# Side-chain changes in a nanobody modelled against a Rhodococcus Wbl-type protein

Target, a 4Fe-4S Wbl-type domain-containing protein from Rhodococcus: MTARRSAPTVLPCSIDPQSWDIDEGSYRAGRDAQRECFQCPRLAACRAEVAKMIAAGDPPQSTIWAGVAYRHDGTAVATDRELRVYYSRVEGQRAIERGSAA

Starting nanobody (VHH): QVQLQESGGGLVQAGGSLRLSCAASRSTSPPIEENWYRQPPGMQRELVATISSNGYTYYADSVKGRFTISRDRARNTVYLQMNSLKPEDTGVYYCNALILPPGELLVNDYWGQGTQVTVSS

Co-folded model of the target and the binder:
């Protein structure tokens, strides 16, 4: 079985899933997660899984999948510049929320 | 852009061997992953073997122990050594390269035209 969904494979994404959540993590954690995907020999299998999800109208949301960060509306973040802008907004919003509690 | 050209396919008797080659044109970015796929007659294309940029390999269960993927960086060529061939290995074999251009976070997917492998019993 070559599919990534096969248990009991222990991949970095299954050990630390929060690093793959782009609404909860940091820019650095997200880039590290992407690098793990880009070095993974299962990348082609993960890309095929994502392609099936997208074709079914159910793209990944607010997560990194197969090295690609997907916004909460399912659109892909295509460049490092866009990713930095995304995390700047997420981190800024969390700071506002913390400040309003104070 | 990268262009991929497969060679080495042909007709072989069961138990025989073939070596497929995939020559790549020059590219400013080395591939992050290089793959061999095959498409058996009347079936969907399936992943056969993978070599990552750091040399880690993966094989489909059906070919483990019989097929070996390797790479010659000086010649920009990836190989698939296929031993102990079976009629079930018959199909069109495609090489595939994933390239991540600088500053981009989406990989580009490049395919060869395919080379026919036919294993007779």
């Amino acid at each position: 079985m070559t599919a990534r969904r096969s248990a009991p494979t222990v991949l970095p994404c299954s050990i630390d899933p929060q690093s793959w959540d782009i609404d909860e993590g940091s820019y650095r954690a997200g880039r590290d997660a992407q690098r793990e995907c880009f070095q993974c020999p299962r990348l082609a299998a993960c890309r095929a899984e994502v392609a099936k999800m997208i074709a079914a109208g159910d793209p990944p949301q607010s997560t990194i999948w197969a090295g690609v960060a997907y916004r909460h509306d399912g659109t892909a973040v295509a460049t490092d510049r866009e990713l930095r802008v995304y995390y700047s907004r997420v981190e800024g919003q969390r700071a506002i929320e913390r400040g309003s509690a104070a | 852009q990268v262009q991929l050209q497969e060679s080495g396919g042909g007709l072989v008797q069961a138990g025989g061997s073939l070596r497929l080659s995939c020559a790549a044109s020059r590219s400013t970015s080395p591939p992050i992953e290089e793959n061999w796929y095959r498409q058996p007659p009347g079936m969907q294309r399936e992943l056969v073997a993978t070599i990552s940029s750091n040399g880690y390999t993966y094989y489909a269960d059906s070919v483990k122990g019989r097929f070996t993927i390797s790479r010659d960086r000086a010649r920009n060529t990836v190989y698939l050594q296929m031993n102990s061939l079976k009629p079930e290995d018959t199909g069109v074999y495609y090489c595939n390269a994933l390239i991540l251009p600088p500053g981009e976070l989406l990989v580009n997917d490049y395919w060869g035209q395919g080379t026919q492998v036919t294993v007779s019993s």

The site joined helical target residues, including F38, L43, A44 and R47, to a loop bearing P41 and R42 and a stretch around A78 and D80. Initially, the binder's CDR1 met target F38, L43 and A44, and its CDR2 covered P41 and R42. CDR3 reached from target F38 and R47 to A78 and D80.

Residues are numbered sequentially along each chain, without an antibody scheme. All structures and outcomes were computed, and none has experimental confirmation. Each design was made from the running best and compared with it.

## Design 1: I32->T

With I32->T, predicted affinity for the target was maintained, and the starting design remained the running best. Threonine lay against target F38 as isoleucine had, suggesting that this CDR1 position tolerated a smaller, more polar side chain.

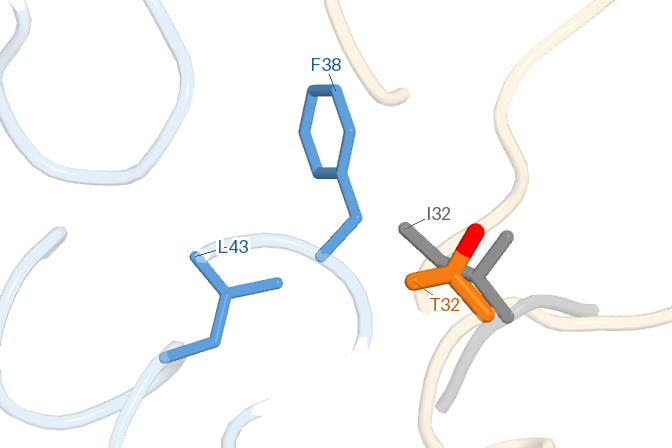
I32->T near target F38 and L43, with the old side chain gray, the new one orange and target residues blue. Each close-up shows one of several predicted models, with close polar atoms joined by dashes; the text follows the consensus of the predictions, so the two can differ.

## Design 2: S52->I

Relative to the running best, S52->I seemed to strongly disfavor complex formation in the model. The CDR2 serine had only grazed target Q39, and the variant could not be placed reliably. Isoleucine may have been too bulky here.

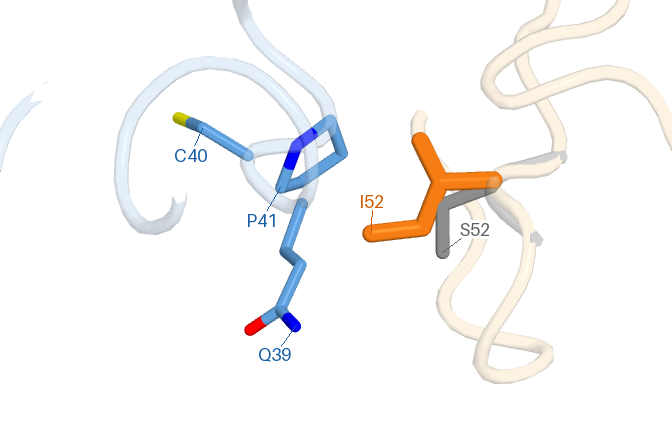
S52->I laid onto the earlier pose, near target Q39, C40 and P41.

## Design 3: Y56->L + L105->P + L106->T

The affinity of the Y56->L + L105->P + L106->T variant was estimated to be far below that of the running best. No reliable pose emerged. Binder Y56 had covered target P41, L106 had met V68 and A78, and L105 had formed a backbone hydrogen bond with A78. Proline lacks an amide hydrogen and might have disrupted that pairing, although no change was isolated.

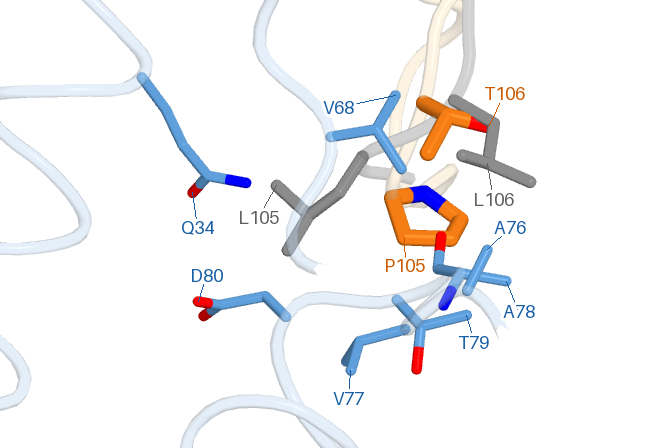
L105->P + L106->T laid onto the earlier pose, near target V68, A78 and D80.

## Design 4: V107->L

V107->L improved predicted affinity and was carried forward. The CDR3 valine had touched target F38 and R47; leucine kept both and also reached L43, while binder Y56 gained contact with target R5. The longer side chain plausibly filled this largely nonpolar patch more fully.

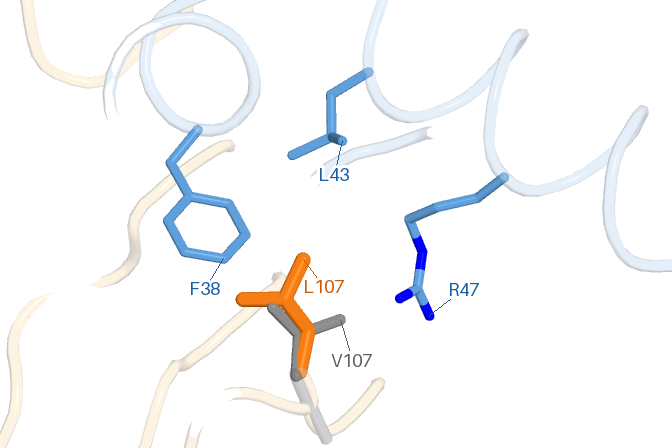
V107->L among target F38, L43 and R47.

## Design 5: Y56->I + L98->Q

Y56->I + L98->Q was predicted to strongly disfavor complex formation. Binder Y56 had by now spanned target R5, P8 and P41, whereas isoleucine held no stable contact. Glutamine at binder position 98 hydrogen-bonded to target R47 but gave up leucine's contact with L43. The pose shifted, and binder E33 also left target L43. The new bond apparently could not offset the lost packing.

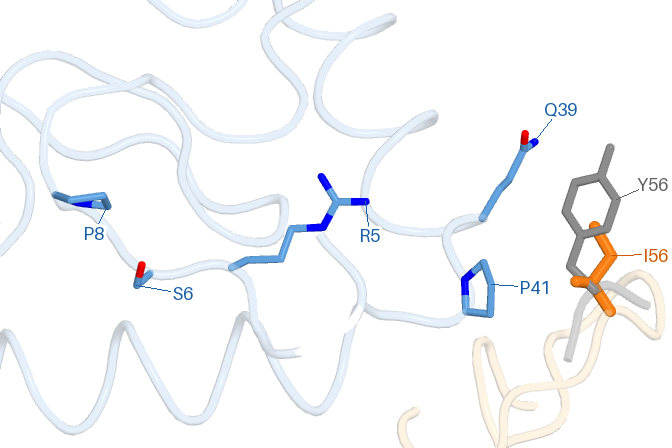
Y56->I near target R5, P8 and P41.

## Design 6: Y56->I + Y58->W + L100->F

Estimated affinity for Y56->I + Y58->W + L100->F was much lower than for the running best. The variant had no dependable placement. The changes removed both CDR2 tyrosines from target P41, including Y58 with its hydrogen bond to target R42, and enlarged the CDR3 residue facing target F38. Their separate effects could not be distinguished.

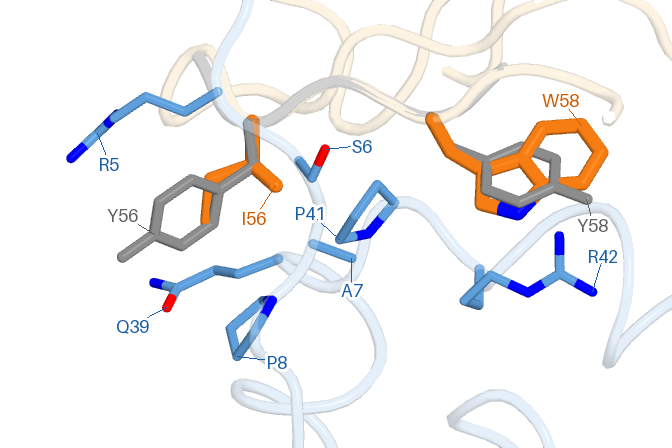
Y56->I + Y58->W laid onto the earlier pose, near target P8, P41 and R42.

## Design 7: I32->V + E33->A + L107->A

I32->V + E33->A + L107->A maintained predicted affinity and was not adopted. Binder V32 and A107 still met target F38, but A107 no longer reached L43 or R47. Binder A33 only brushed target L43, losing glutamate's contact with P41 and its hydrogen bond to the A44 backbone. New contacts may have compensated: binder L47 met target A44, and binder S52 and N54 met target Q39.

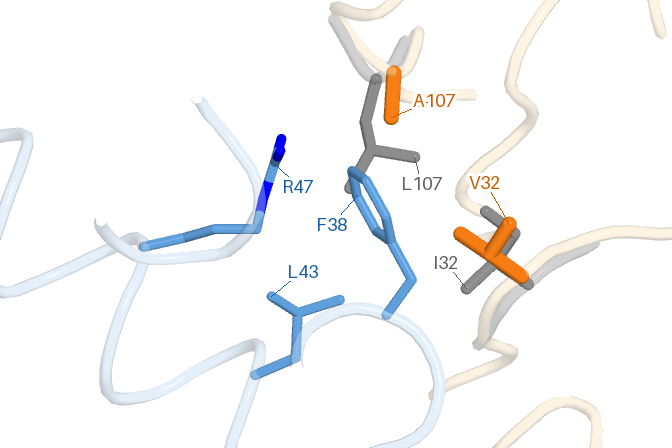
L107->A + I32->V near target F38, L43 and R47.

## Design 8: L105->Y + L107->I

In the model, L105->Y + L107->I weighed heavily against complex formation. No credible pose was found. Binder L105 had rested against target T79, D80 and L83, and binder L107 against F38, L43 and R47. Either tyrosine's bulk or isoleucine's branching near the backbone could have spoiled the fit.

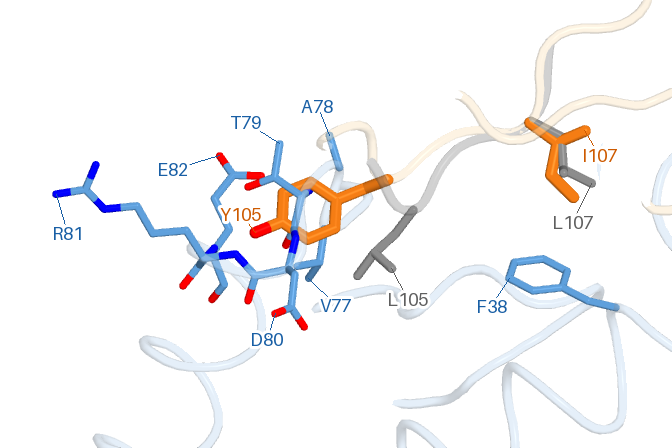
L105->Y + L107->I laid onto the earlier pose, near target F38, T79 and D80.

## Design 9: Y56->I

The Y56->I variant's affinity was estimated to be far lower than that of the running best. Its position on the target was uncertain. With the neighboring residues as they stood, the binder appeared to depend on tyrosine's broad ring lying against target R5, P8 and P41.

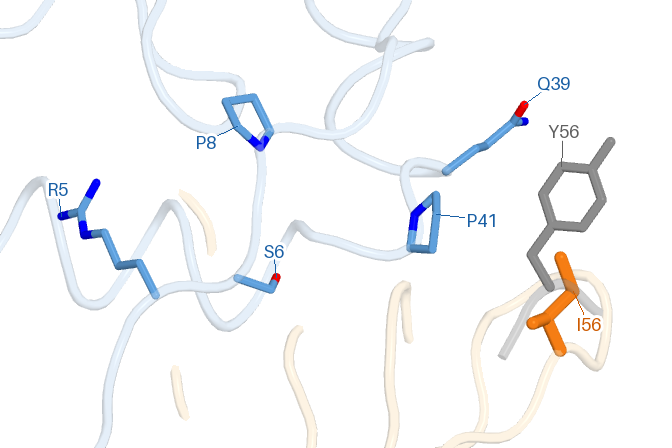
Y56->I near target R5, P8, Q39 and P41.

## Design 10: S52->T + L100->T

S52->T + L100->T sharply worsened predicted affinity. Binder S52 had lightly touched target Q39 and P41, and binder L100 had lain against F38. Threonine would offer that aromatic ring less nonpolar surface, but without a trustworthy pose or separate variants the cause remained open.

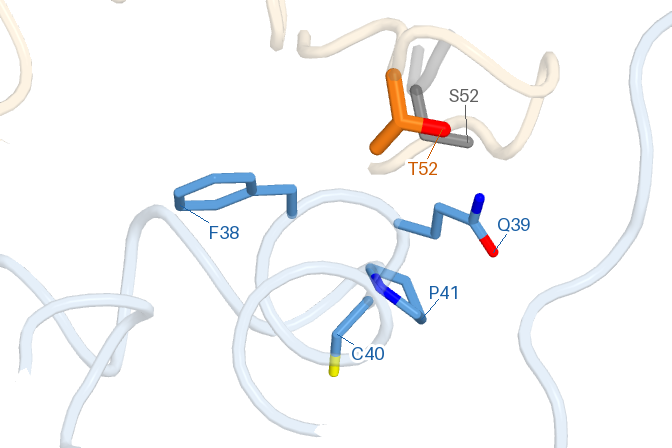
S52->T near target F38, Q39 and P41.

## Design 11: L98->Q

Relative to the running best, L98->Q seemed to disfavor formation of the modelled complex. As in design 5, glutamine kept contact with target R47 and hydrogen-bonded to it, but lost L43. In this setting, a polar bond was apparently a poor exchange for nonpolar packing.

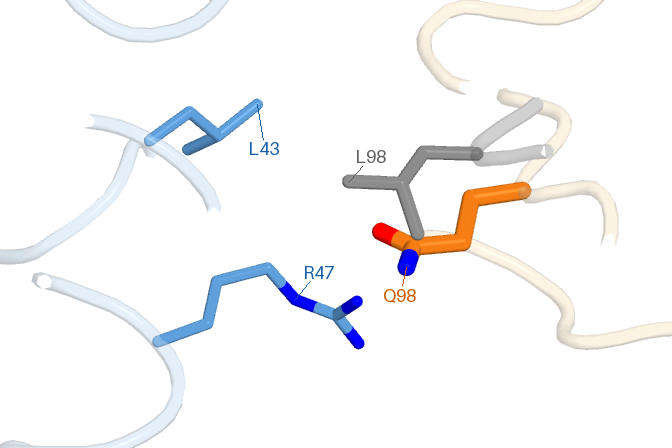
L98->Q beside target L43 and R47.

## Design 12: E33->F + L100->I + L105->Q

The E33->F + L100->I + L105->Q variant was estimated to bind far more weakly than the running best. It yielded no reliable pose. Phenylalanine could not reproduce binder E33's hydrogen bond to target A44, isoleucine reshaped the residue facing target F38, and glutamine brought polarity to the position facing target L83. Any of these could have contributed.

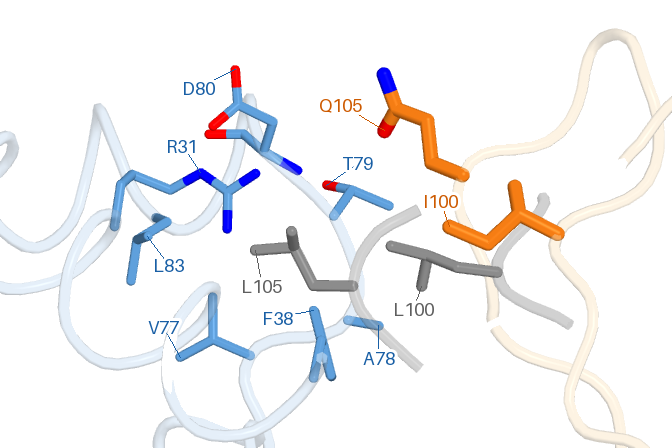
L105->Q + L100->I laid onto the earlier pose, near target F38, D80 and L83.

## Design 13: S52->V + Y56->I + Y58->W

S52->V + Y56->I + Y58->W improved predicted affinity, and all three changes joined L107 in the running best. Valine settled against target Q39 and P41, which serine had only skimmed. Binder I56 retained only target P41, and W58 covered P41 and R42 without tyrosine's hydrogen bond. Binder N54 gained a hydrogen bond to target Q39 and L105 reached R31, while binder L98 left target L43.

Since Y56->I alone had been strongly unfavorable, the result suggested that these CDR2 residues worked together, perhaps as a nonpolar surface fitted around target P41.

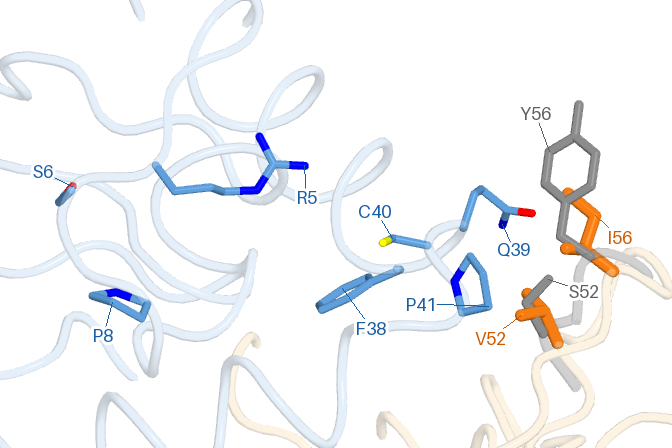
Y56->I + S52->V near target P8, Q39 and P41.

## Design 14: N35->Q + L98->Q

N35->Q + L98->Q was predicted to favor complex formation, and both changes were carried forward. The longer amide at binder position 35 rested against target A44, which asparagine had scarcely reached. Binder Q98 only grazed target R47, and the backbone of binder L105 gained a hydrogen bond to target Q34. Having already lost target L43, binder L98 may have become cheaper to replace than in design 11, although neither change was isolated here.

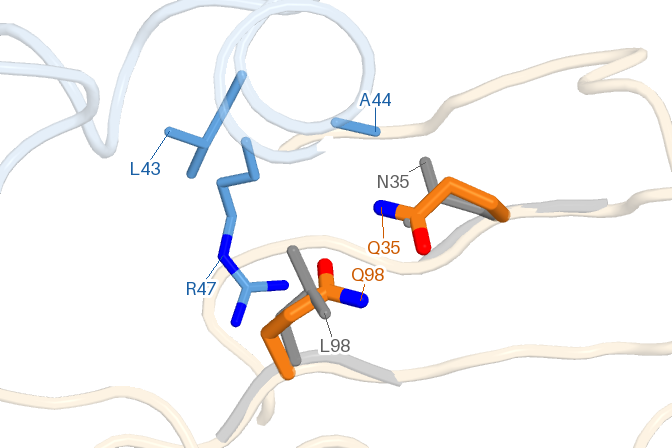
L98->Q + N35->Q near target L43, A44 and R47.

## Design 15: E33->D + N54->S + L105->F

Affinity with E33->D + N54->S + L105->F was estimated to fall far below that of the running best. The shorter binder D33 hardly reached target L43, and S54 lost asparagine's faint contact with Q39. Binder F105 kept leucine's packing partners and the backbone bond to target A78, but lay against Q34 without hydrogen-bonding to it. The pose shifted, separating binder Q35 from target A44 and binder W58 from target R42, which may explain the decline.

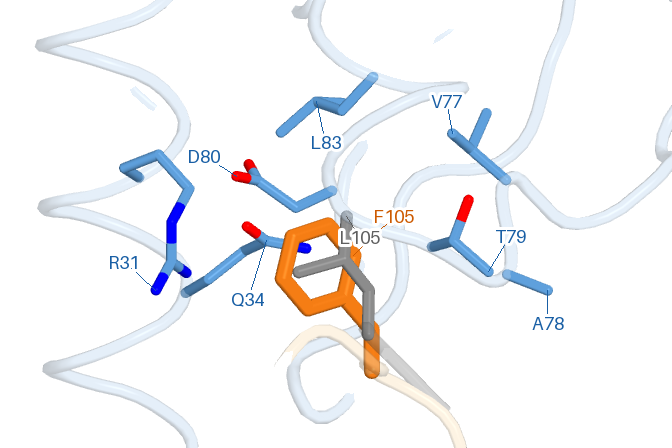
L105->F near target R31, Q34, A78 and L83.

## Design 16: E33->Y + W58->T + L105->P

E33->Y + W58->T + L105->P greatly worsened predicted affinity. No convincing pose remained. The changes put a large ring near target L43, removed the tryptophan covering target R42, and introduced proline where the binder's backbone had bonded to target Q34 and A78. Each was a plausible cause.

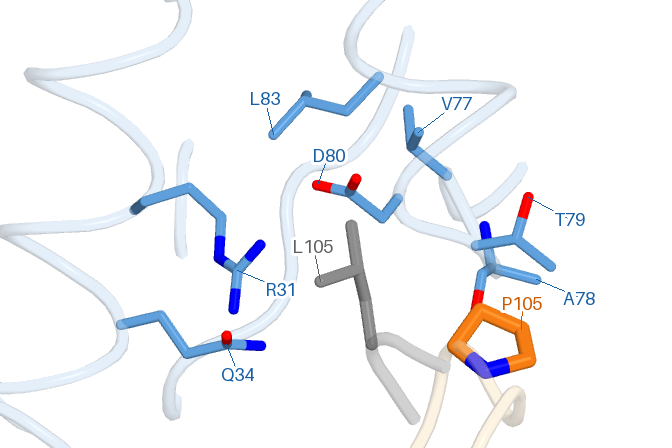
L105->P laid onto the earlier pose, near target Q34, A78 and D80.

## Design 17: E33->A

E33->A seemed to leave modelled complex formation essentially unaffected, and the running best was unchanged. Glutamate had touched target L43, whereas alanine made no persistent contact, so this side chain probably contributed little in this design.

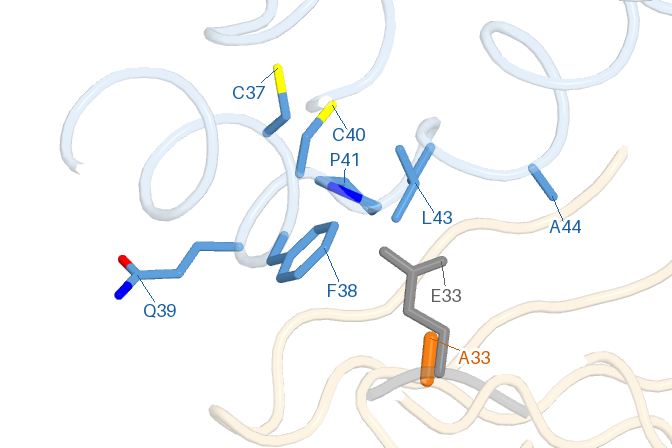
E33->A near target F38, P41, L43 and A44.

## The final design

Design 14 was the best overall, carrying N35->Q + S52->V + Y56->I + Y58->W + L98->Q + V107->L. Its interface was modelled with confidence, and its predicted affinity far exceeded that of the start.

Final sequence: QVQLQESGGGLVQAGGSLRLSCAASRSTSPPIEEQWYRQPPGMQRELVATIVSNGITWYADSVKGRFTISRDRARNTVYLQMNSLKPEDTGVYYCNAQILPPGELLLNDYWGQGTQVTVSS

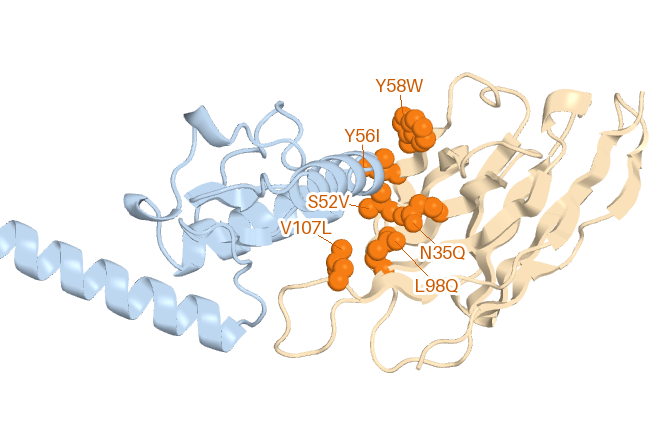
The final complex, with the target pale blue, the binder pale orange and side chains that differ from the start as orange spheres.

## What the target wants from a binder

In CDR3, the predictions favored leucine over valine at binder position 107, against target F38 and R47, although alanine was tolerated alongside other changes. Binder L105 anchored the loop, its backbone bonding to target A78 and Q34 and its side chain lying among R31, T79, D80 and L83. Binder L100 supplied nonpolar contact with target F38. Every design that replaced L100 or L105 fared far worse, though always with accompanying changes. Binder L106 against target V68 and A78, the backbone bond from binder G103 to target D80, and binder D109's salt bridge to target R47 persisted but were never tested individually.

In CDR2, the predictions favored V52, I56 and W58 as a set, joining binder T50 over target Q39, P41 and R42. Binder Q35, facing target A44, was favored together with Q98. Binder position 32 accepted isoleucine, threonine or valine against target F38, and position 33 accepted alanine.

The predictions argued against isoleucine at binder position 52, and against Y56->I or L98->Q made alone in the earlier designs. Both of the latter belonged to the final design, so the value of a side chain on this target appeared to depend on its neighbors.